Editing a minibinder against a putative plant hydrolase

A histidine sits on a helix near the end of this target, between a glutamine and a run of leucines, valine and isoleucine. It marks one side of a largely helical binding site on a putative alpha/beta hydrolase from rosids, whose sequence here may be just one domain of the protein. The binder was an 89-residue minibinder with three helices. All structures and outcomes below are unverified model predictions, with nothing measured.

Target: MNIESNYENWVSAFSLLVVDPNDGVSVKIFQECLKKMGVEVALSLAKTVFYCDYRNILEKVETPCTIINTSHDIVAPKSVALYMEKNIAGKVTSKVIDAYGHFPQLTSHYKLVEVLIGVLSL

Starting binder: PEDPFGWTKVLRLLLEKARNHPRTYRRIKIIYDVYQEVLELFDEVMDSDFPSAEDKAAAILALVDRFFEEADRRLRRLDREDGRRGGRR

Predicted starting complex, target first:
Amino acid sequence: MNIESNYENWVSAFSLLVVDPNDGVSVKIFQECLKKMGVEVALSLAKTVFYCDYRNILEKVETPCTIINTSHDIVAPKSVALYMEKNIAGKVTSKVIDAYGHFPQLTSHYKLVEVLIGVLSL
Amino acid sequence: PEDPFGWTKVLRLLLEKARNHPRTYRRIKIIYDVYQEVLELFDEVMDSDFPSAEDKAAAILALVDRFFEEADRRLRRLDREDGRRGGRR
């Protein structure tokens, strides 16, 4: 087993999991970005992102916030949005898009725009 | 050039919908312009050599900070201009 073979398998599985396995175009775009980035850069970014803990700053956020989630997001499940809603000091509104994955701006951009139109009163 | 993060299409559609809302339009336009500038920097970083993977990853993350700092600066300038003109809505 070599590092390049493991990375391509990981890229394929991870992309299907976090994007939307039924949106091949979006999955390919995400995979190509990961492949160009390379395994060591991607791993360094992943460590930074997944080891970050900014829970202590939520209570300092006074600005009104709208949290937008997709209905099926393995990266940010509903419990994350509920935690943020409980701990952000300012007013919080939550919206859910009926879609799969963590990147609705990539996979379901029309649905995301509809939510944003409502939030912005357009 | 493709936008692997997907925000260009969203922002273009929002600009279209905001065309009769000039204050909102100008704010979205600032966000759009800064985003496009940061996308160009992202391409440059991705195509550049760095001493280590950690340095390259840090450069990529710094672009996130740059986006928010520059967008905030331009939005604050817009707010000052609107306040100088009597806060027209």

The binder's first helix lay along the target from Q105, past that histidine, H109, toward the terminal L122. Its second and third helices met the target between C33 and T48. Each step edited the running best, initially the starting binder, and was compared with it.

When W7R, L14M, A53L and I60W were introduced, the predicted complex was far weaker. These binder positions had touched the target's Q105, L112, L116, E40, V41 and L45. The variant could not be placed reliably, so there were no new contacts to explain the loss.

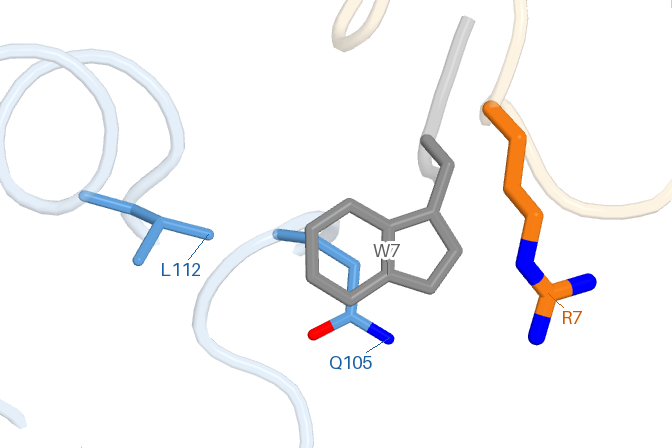
W7R overlaid on the earlier pose near target Q105 and L112, with the old side chain gray, the new one orange and target residues blue. Each close-up shows one of several predicted models, with close polar atoms joined by dashes; a bond that most other predictions lack is treated as absent in the text.

Following V10N, L13M, A53H and A57W, the modelled complex was much less stable. Again its arrangement was uncertain. Binder V10 had nestled among the target's Q105, H109, L112 and V113, and both alanines had rested directly against the target. Added polarity at position 10 or bulk on the third helix could have been responsible.

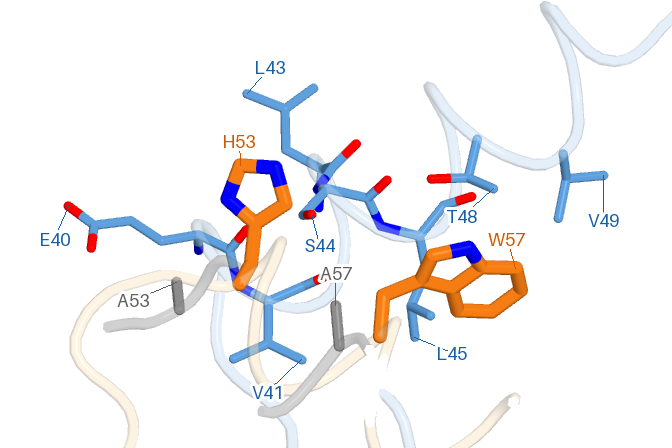
A57W and A53H overlaid on the earlier pose near target E40, V41, S44 and L45.

The next step, K17D, F42P, D47N and A57H, sharply lowered predicted affinity. The new histidine hydrogen-bonded to the target's S44, but the second helix lost its contact with target C33 and its salt bridge to target K36. Proline fits poorly within helices, and asparagine lacks aspartate's charge, so either may have contributed.

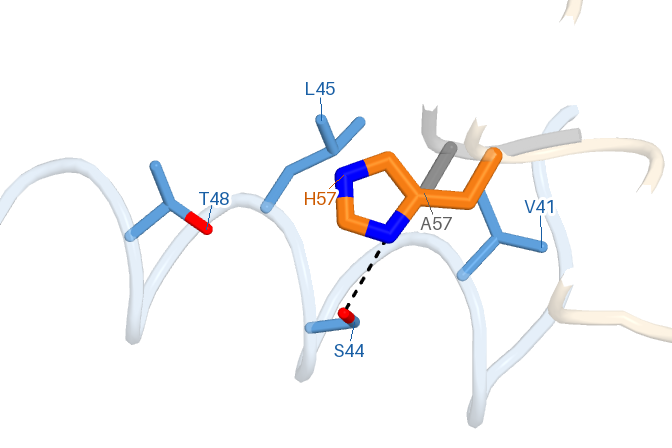
A57H with target V41, S44, L45 and T48.

Taken together, F5Y and V10G appeared to disfavor binding in the model. Binder position 5 kept its backbone hydrogen bond to the target's Q105, whereas glycine at 10 only grazed target H109 and V113. Removing the valine probably left a gap and loosened the helix.

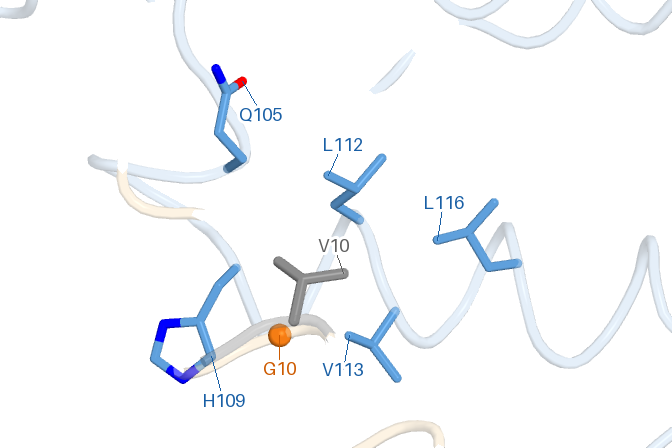
V10G with target Q105, H109, L112, V113 and L116.

With E2P, I30V, A62S and L78V made, the binder was predicted to bind better, and this became the running best. Binder E2 had brushed the target's I29, but none of the new residues held a steady target contact. The contacts did not explain the gain.

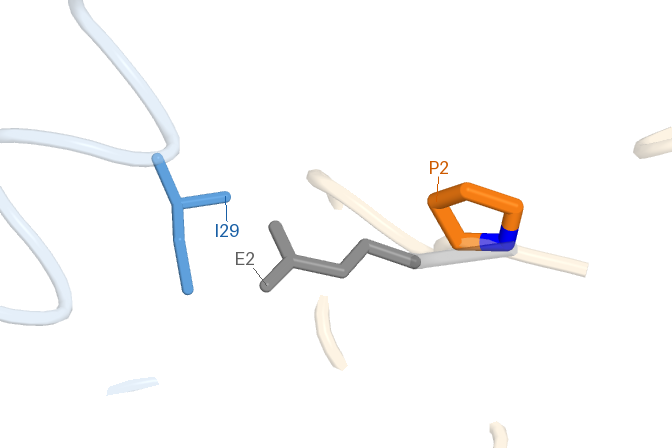
E2P with target I29.

When W7Q, T24Y, E54Q and A57I went in, the computed complex was much weaker. Glutamine at 7 still reached the target's Q105 but lost L112, while isoleucine at 57 shifted from target L45 to V41. Tyrosine at 24 gained a hydrogen bond to the backbone of target L120, which apparently could not offset the other changes.

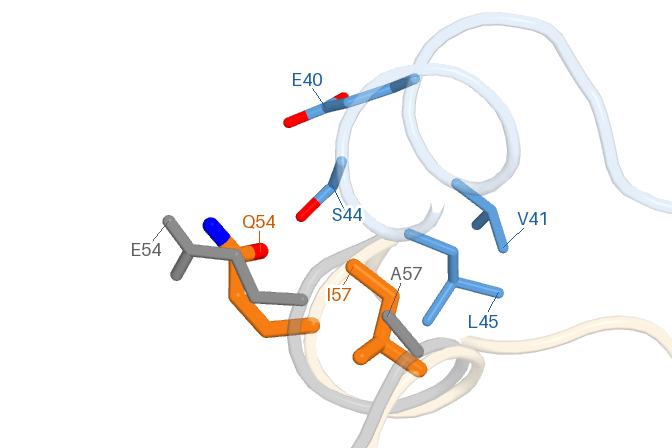
A57I and E54Q with target E40, V41, S44 and L45.

Following F5Y and V10W, the complex was predicted to be far less stable. The new tryptophan reached the target's L116 but gave up H109 and V113, and binder W7 lost target L112. The ring was probably too large for the valine's space, although F5Y, which added contact with target F103, could not be cleared.

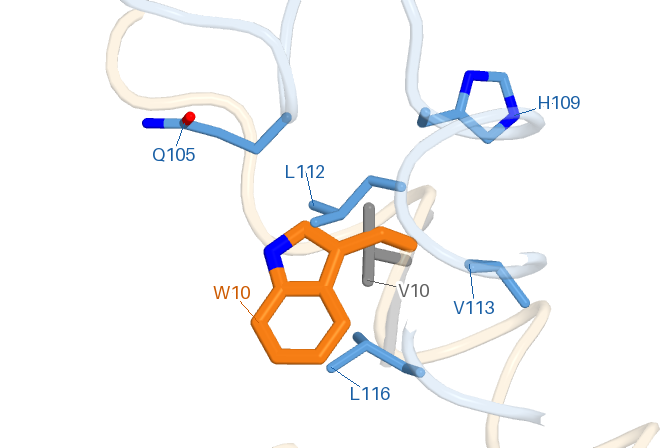
V10W with target Q105, H109, L112, V113 and L116.

The pair L14M and A53L left predicted affinity about unchanged, and neither was kept. Flexible methionine spread from the target's L116 onto V113 and I117, while leucine at 53 kept target E40 but lost V41. Both edits had been in the first step, which made W7R and I60W the likelier problems there.

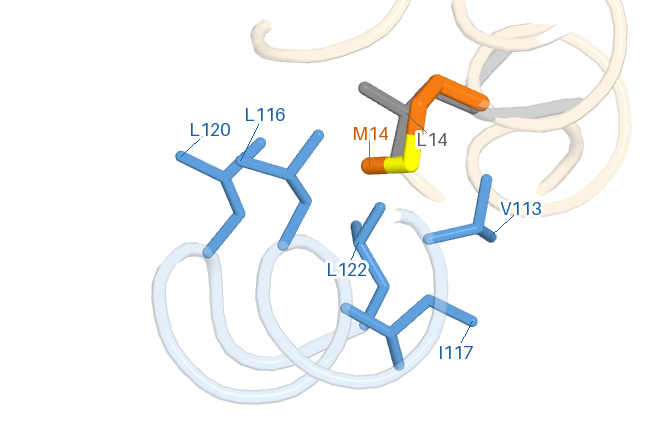
L14M with target V113, L116, I117, L120 and L122.

As a pair, G83R and G87I appeared to favor binding in the model, and both were carried forward. Neither position, one late in the third helix and one in the tail, had steady target contact before or after. Replacing glycines may have steadied the binder's end, but the interface offered no explanation.

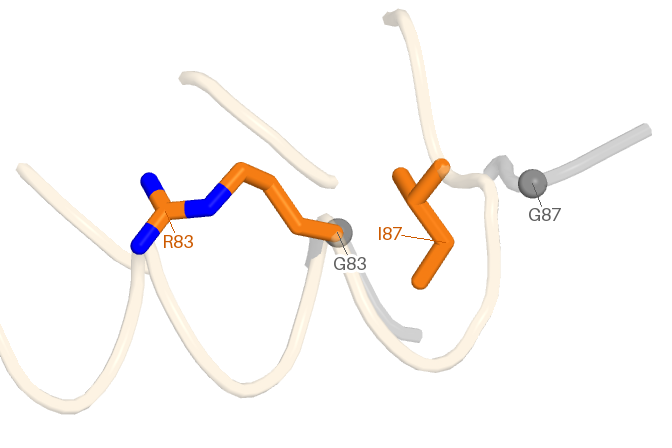
G83R and G87I, with no target residue close enough to draw.

With P4T, M46Q, A57R and R89Q made, the binder was expected to bind about equally well, so the running best stayed. Arginine at 57 hydrogen-bonded to the target's S44 and T48, and glutamine at 46 to the backbone of target C33. Meanwhile binder A53 lost target V41 and binder L61 lost target T48. The polar gains may simply have balanced the lost packing.

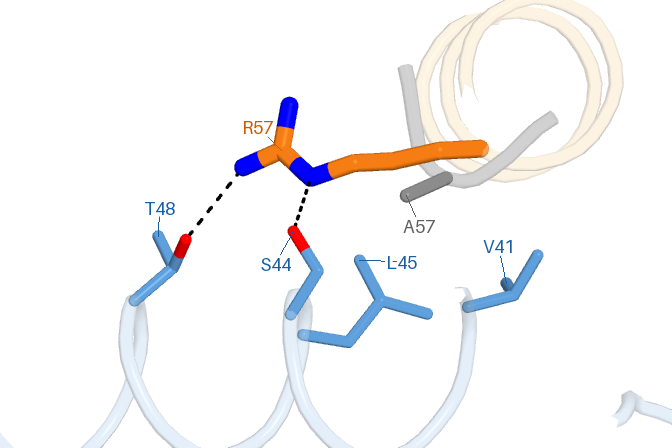
A57R with target V41, S44, L45 and T48.

When V10Q and L14I were introduced, the modelled complex was far weaker. Glutamine hydrogen-bonded to the backbone of the target's H109, but it and binder L13 both lost target V113. Isoleucine at 14 gained V113 and L122 on the target. A longer, polar residue at 10 plausibly suited this greasy spot poorly, though it was not tested alone.

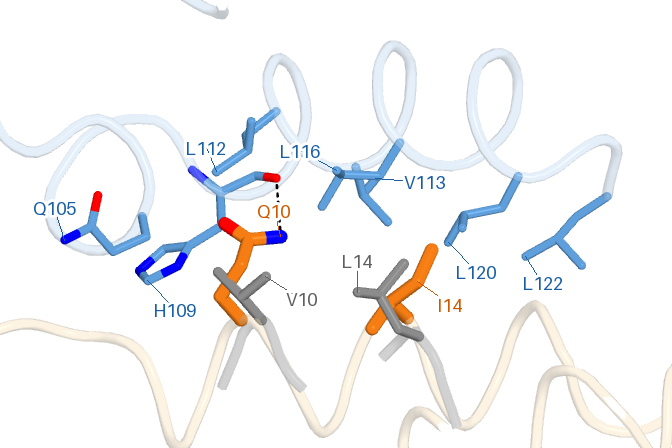
V10Q and L14I with target H109, V113, L116, L120 and L122.

Following E44R, F50Y, D55A and I60L, the predicted complex was about as stable, and the edits were dropped. Only binder position 60 touched the target, where leucine lay against L45 as isoleucine had, a like-for-like hydrophobic swap.

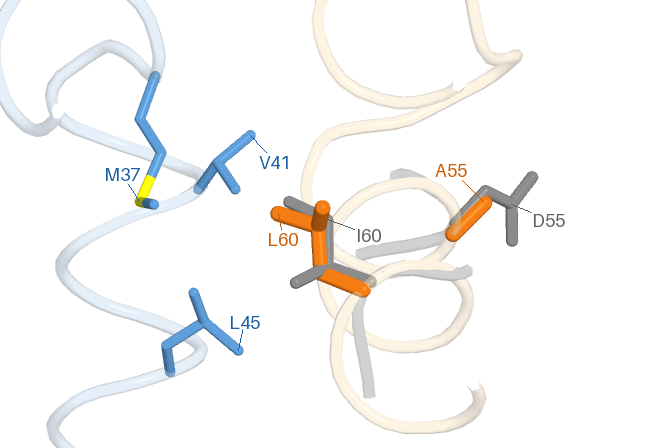
I60L and D55A with target M37, V41 and L45.

The set F5L, K9P, V10A and L14F kept computed affinity roughly level and was not retained. Alanine at 10 held the target's Q105 and H109 but lost L112 and V113, and proline at 9 only skimmed H109. Phenylalanine at 14 covered target V113, L116, I117 and L120, perhaps making up for the smaller residue a turn away.

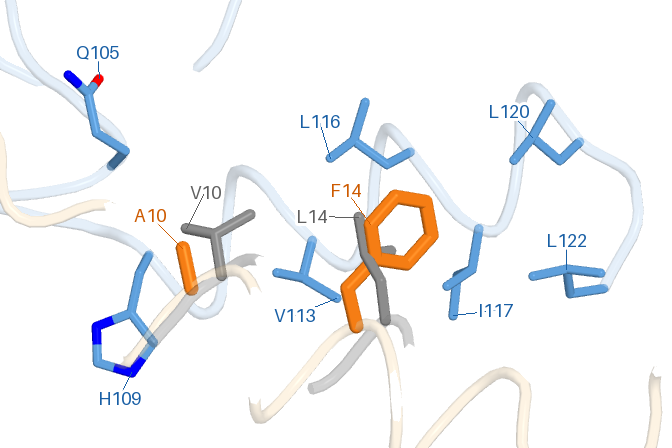
L14F and V10A with target Q105, H109, V113, L116, I117 and L120.

Together, W7S and T24V appeared to work against binding in the model. Valine at 24 preserved contact with the target's L122. Serine at 7 lost target L112 and hardly reached Q105, and binder F5 lost its backbone hydrogen bond to Q105. The tryptophan's broad ring may have supported the neighboring loop as well as covering the leucine.

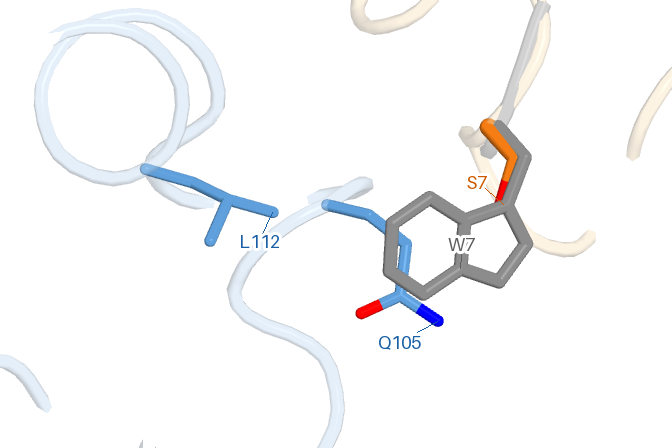
W7S with target Q105 and L112.

With F5W, K9R, K17G and E54S made, the binder was predicted to bind about as well, leaving the running best in place. Arginine at 9 added a hydrogen bond to the backbone of the target's L106, while glycine at 17 gave up target I117. Position 5 again kept its bond to target Q105, which uses the binder's backbone and so needs no particular side chain.

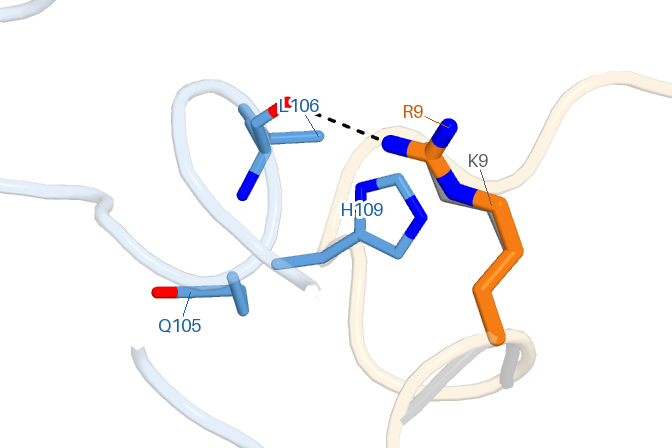
K9R with target Q105, L106 and H109.

When T24Y and I28V were introduced, the predicted complex was weaker. Tyrosine again hydrogen-bonded to the backbone of the target's L120 and lay against L120 and L122, while shortening binder I28 removed its faint contact with both. The contacts did not clearly explain the loss; the ring may have been awkward to accommodate.

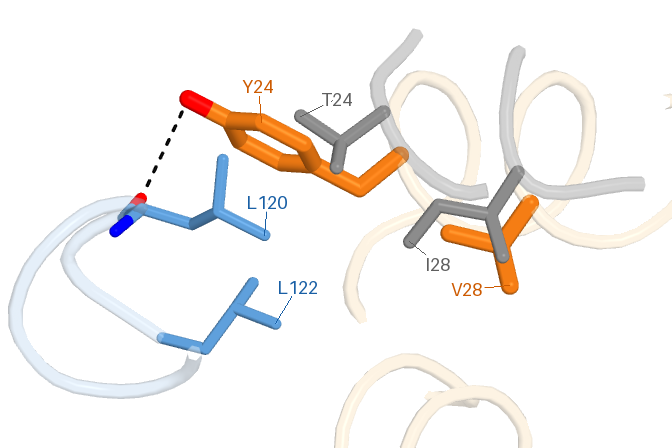
T24Y and I28V with target L120 and L122.

Following F5Y, L14H, A57R and L61A, the modelled complex was much less stable. No dependable arrangement emerged. A57R had been tolerated in other company, so suspicion fell more on polar histidine facing the target's L116 and L120, on the leucine removed from target L45 and T48, or on F5Y again.

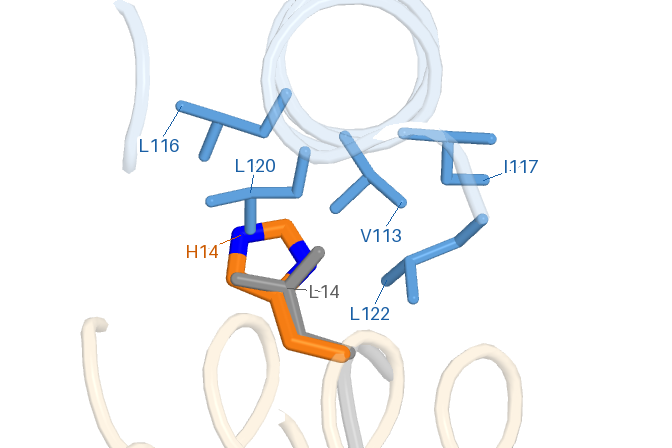
L14H overlaid on the earlier pose near target V113, L116, I117 and L120.

The edits W7R, L13M, F42V and M46V lowered predicted affinity. Methionine at 13 added contact with the target's H109, but arginine at 7 lost target L112 and valine at 42 fell short of target C33. Binder D47 also lost its salt bridge to target K36. Removing two aromatic rings probably thinned the packing on both sides of the site.

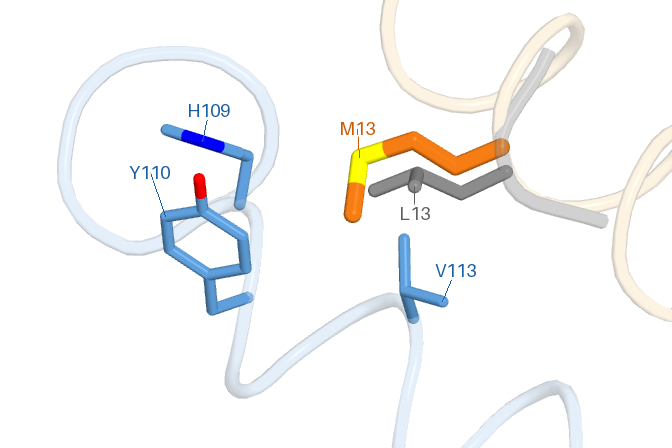
L13M with target H109, Y110 and V113.

Taken as a group, R12E, I60L, E69A and R89D appeared to favor binding in the model, and all were kept. Leucine at 60 now only brushed the target's M37, V41 and L45, and the others made no steady contact. I60L had earlier been part of a neutral set, so the changed charges may have mattered, but the contacts could not say.

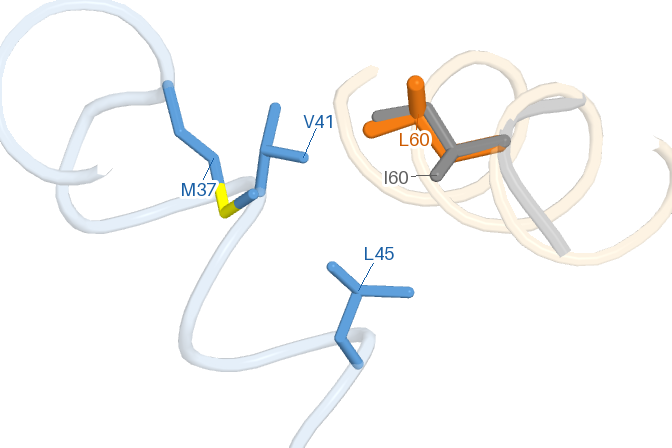
I60L with target M37, V41 and L45.

That design was the best overall, predicted to bind far better than the start and with a confidently modelled interface. It carried E2P, R12E, I30V, I60L, A62S, E69A, L78V, G83R, G87I and R89D.

Final binder: PPDPFGWTKVLELLLEKARNHPRTYRRIKVIYDVYQEVLELFDEVMDSDFPSAEDKAAALLSLVDRFFAEADRRLRRVDREDRRRGIRD

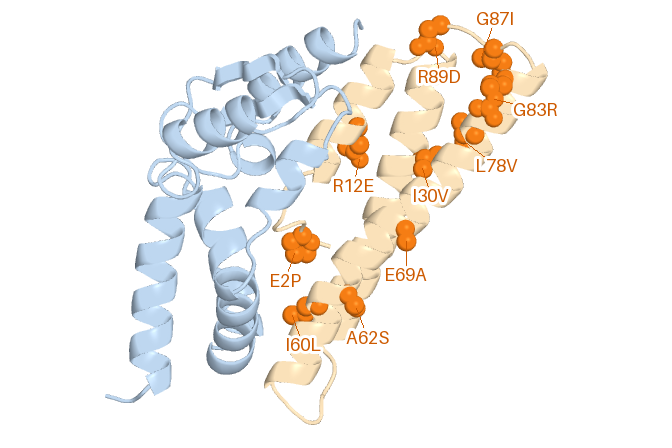
The final complex, with the target pale blue, the binder pale orange and side chains that differ from the start as orange spheres.

The predictions favored keeping the original interface and editing around it, though grouped edits left individual contributions uncertain. On the binder's first helix, they favored a broad aromatic at 7 over the target's Q105 and L112, and a small hydrophobic residue at 10, preferably valine, beside target H109 and V113. Binder L13 covered target Y110 and V113, and position 14 accepted leucine, methionine or phenylalanine against target L116.

Across the site, the favored design kept binder F42 on target C33, hydrophobic M46 on target M37, and acidic D47 paired with target K36. Alanines at 53 and 57 and leucine at 61 fitted the target's V41 to T48 stretch, although leucine at 53 and arginine at 57 could be tolerated. The predictions argued against polar replacements at 7, against glycine, polar or bulky residues at 10, and more tentatively against tyrosine at 5 or 24 and rings at 57. New hydrogen bonds never accompanied a predicted gain, so preserving hydrophobic fit looked the better choice.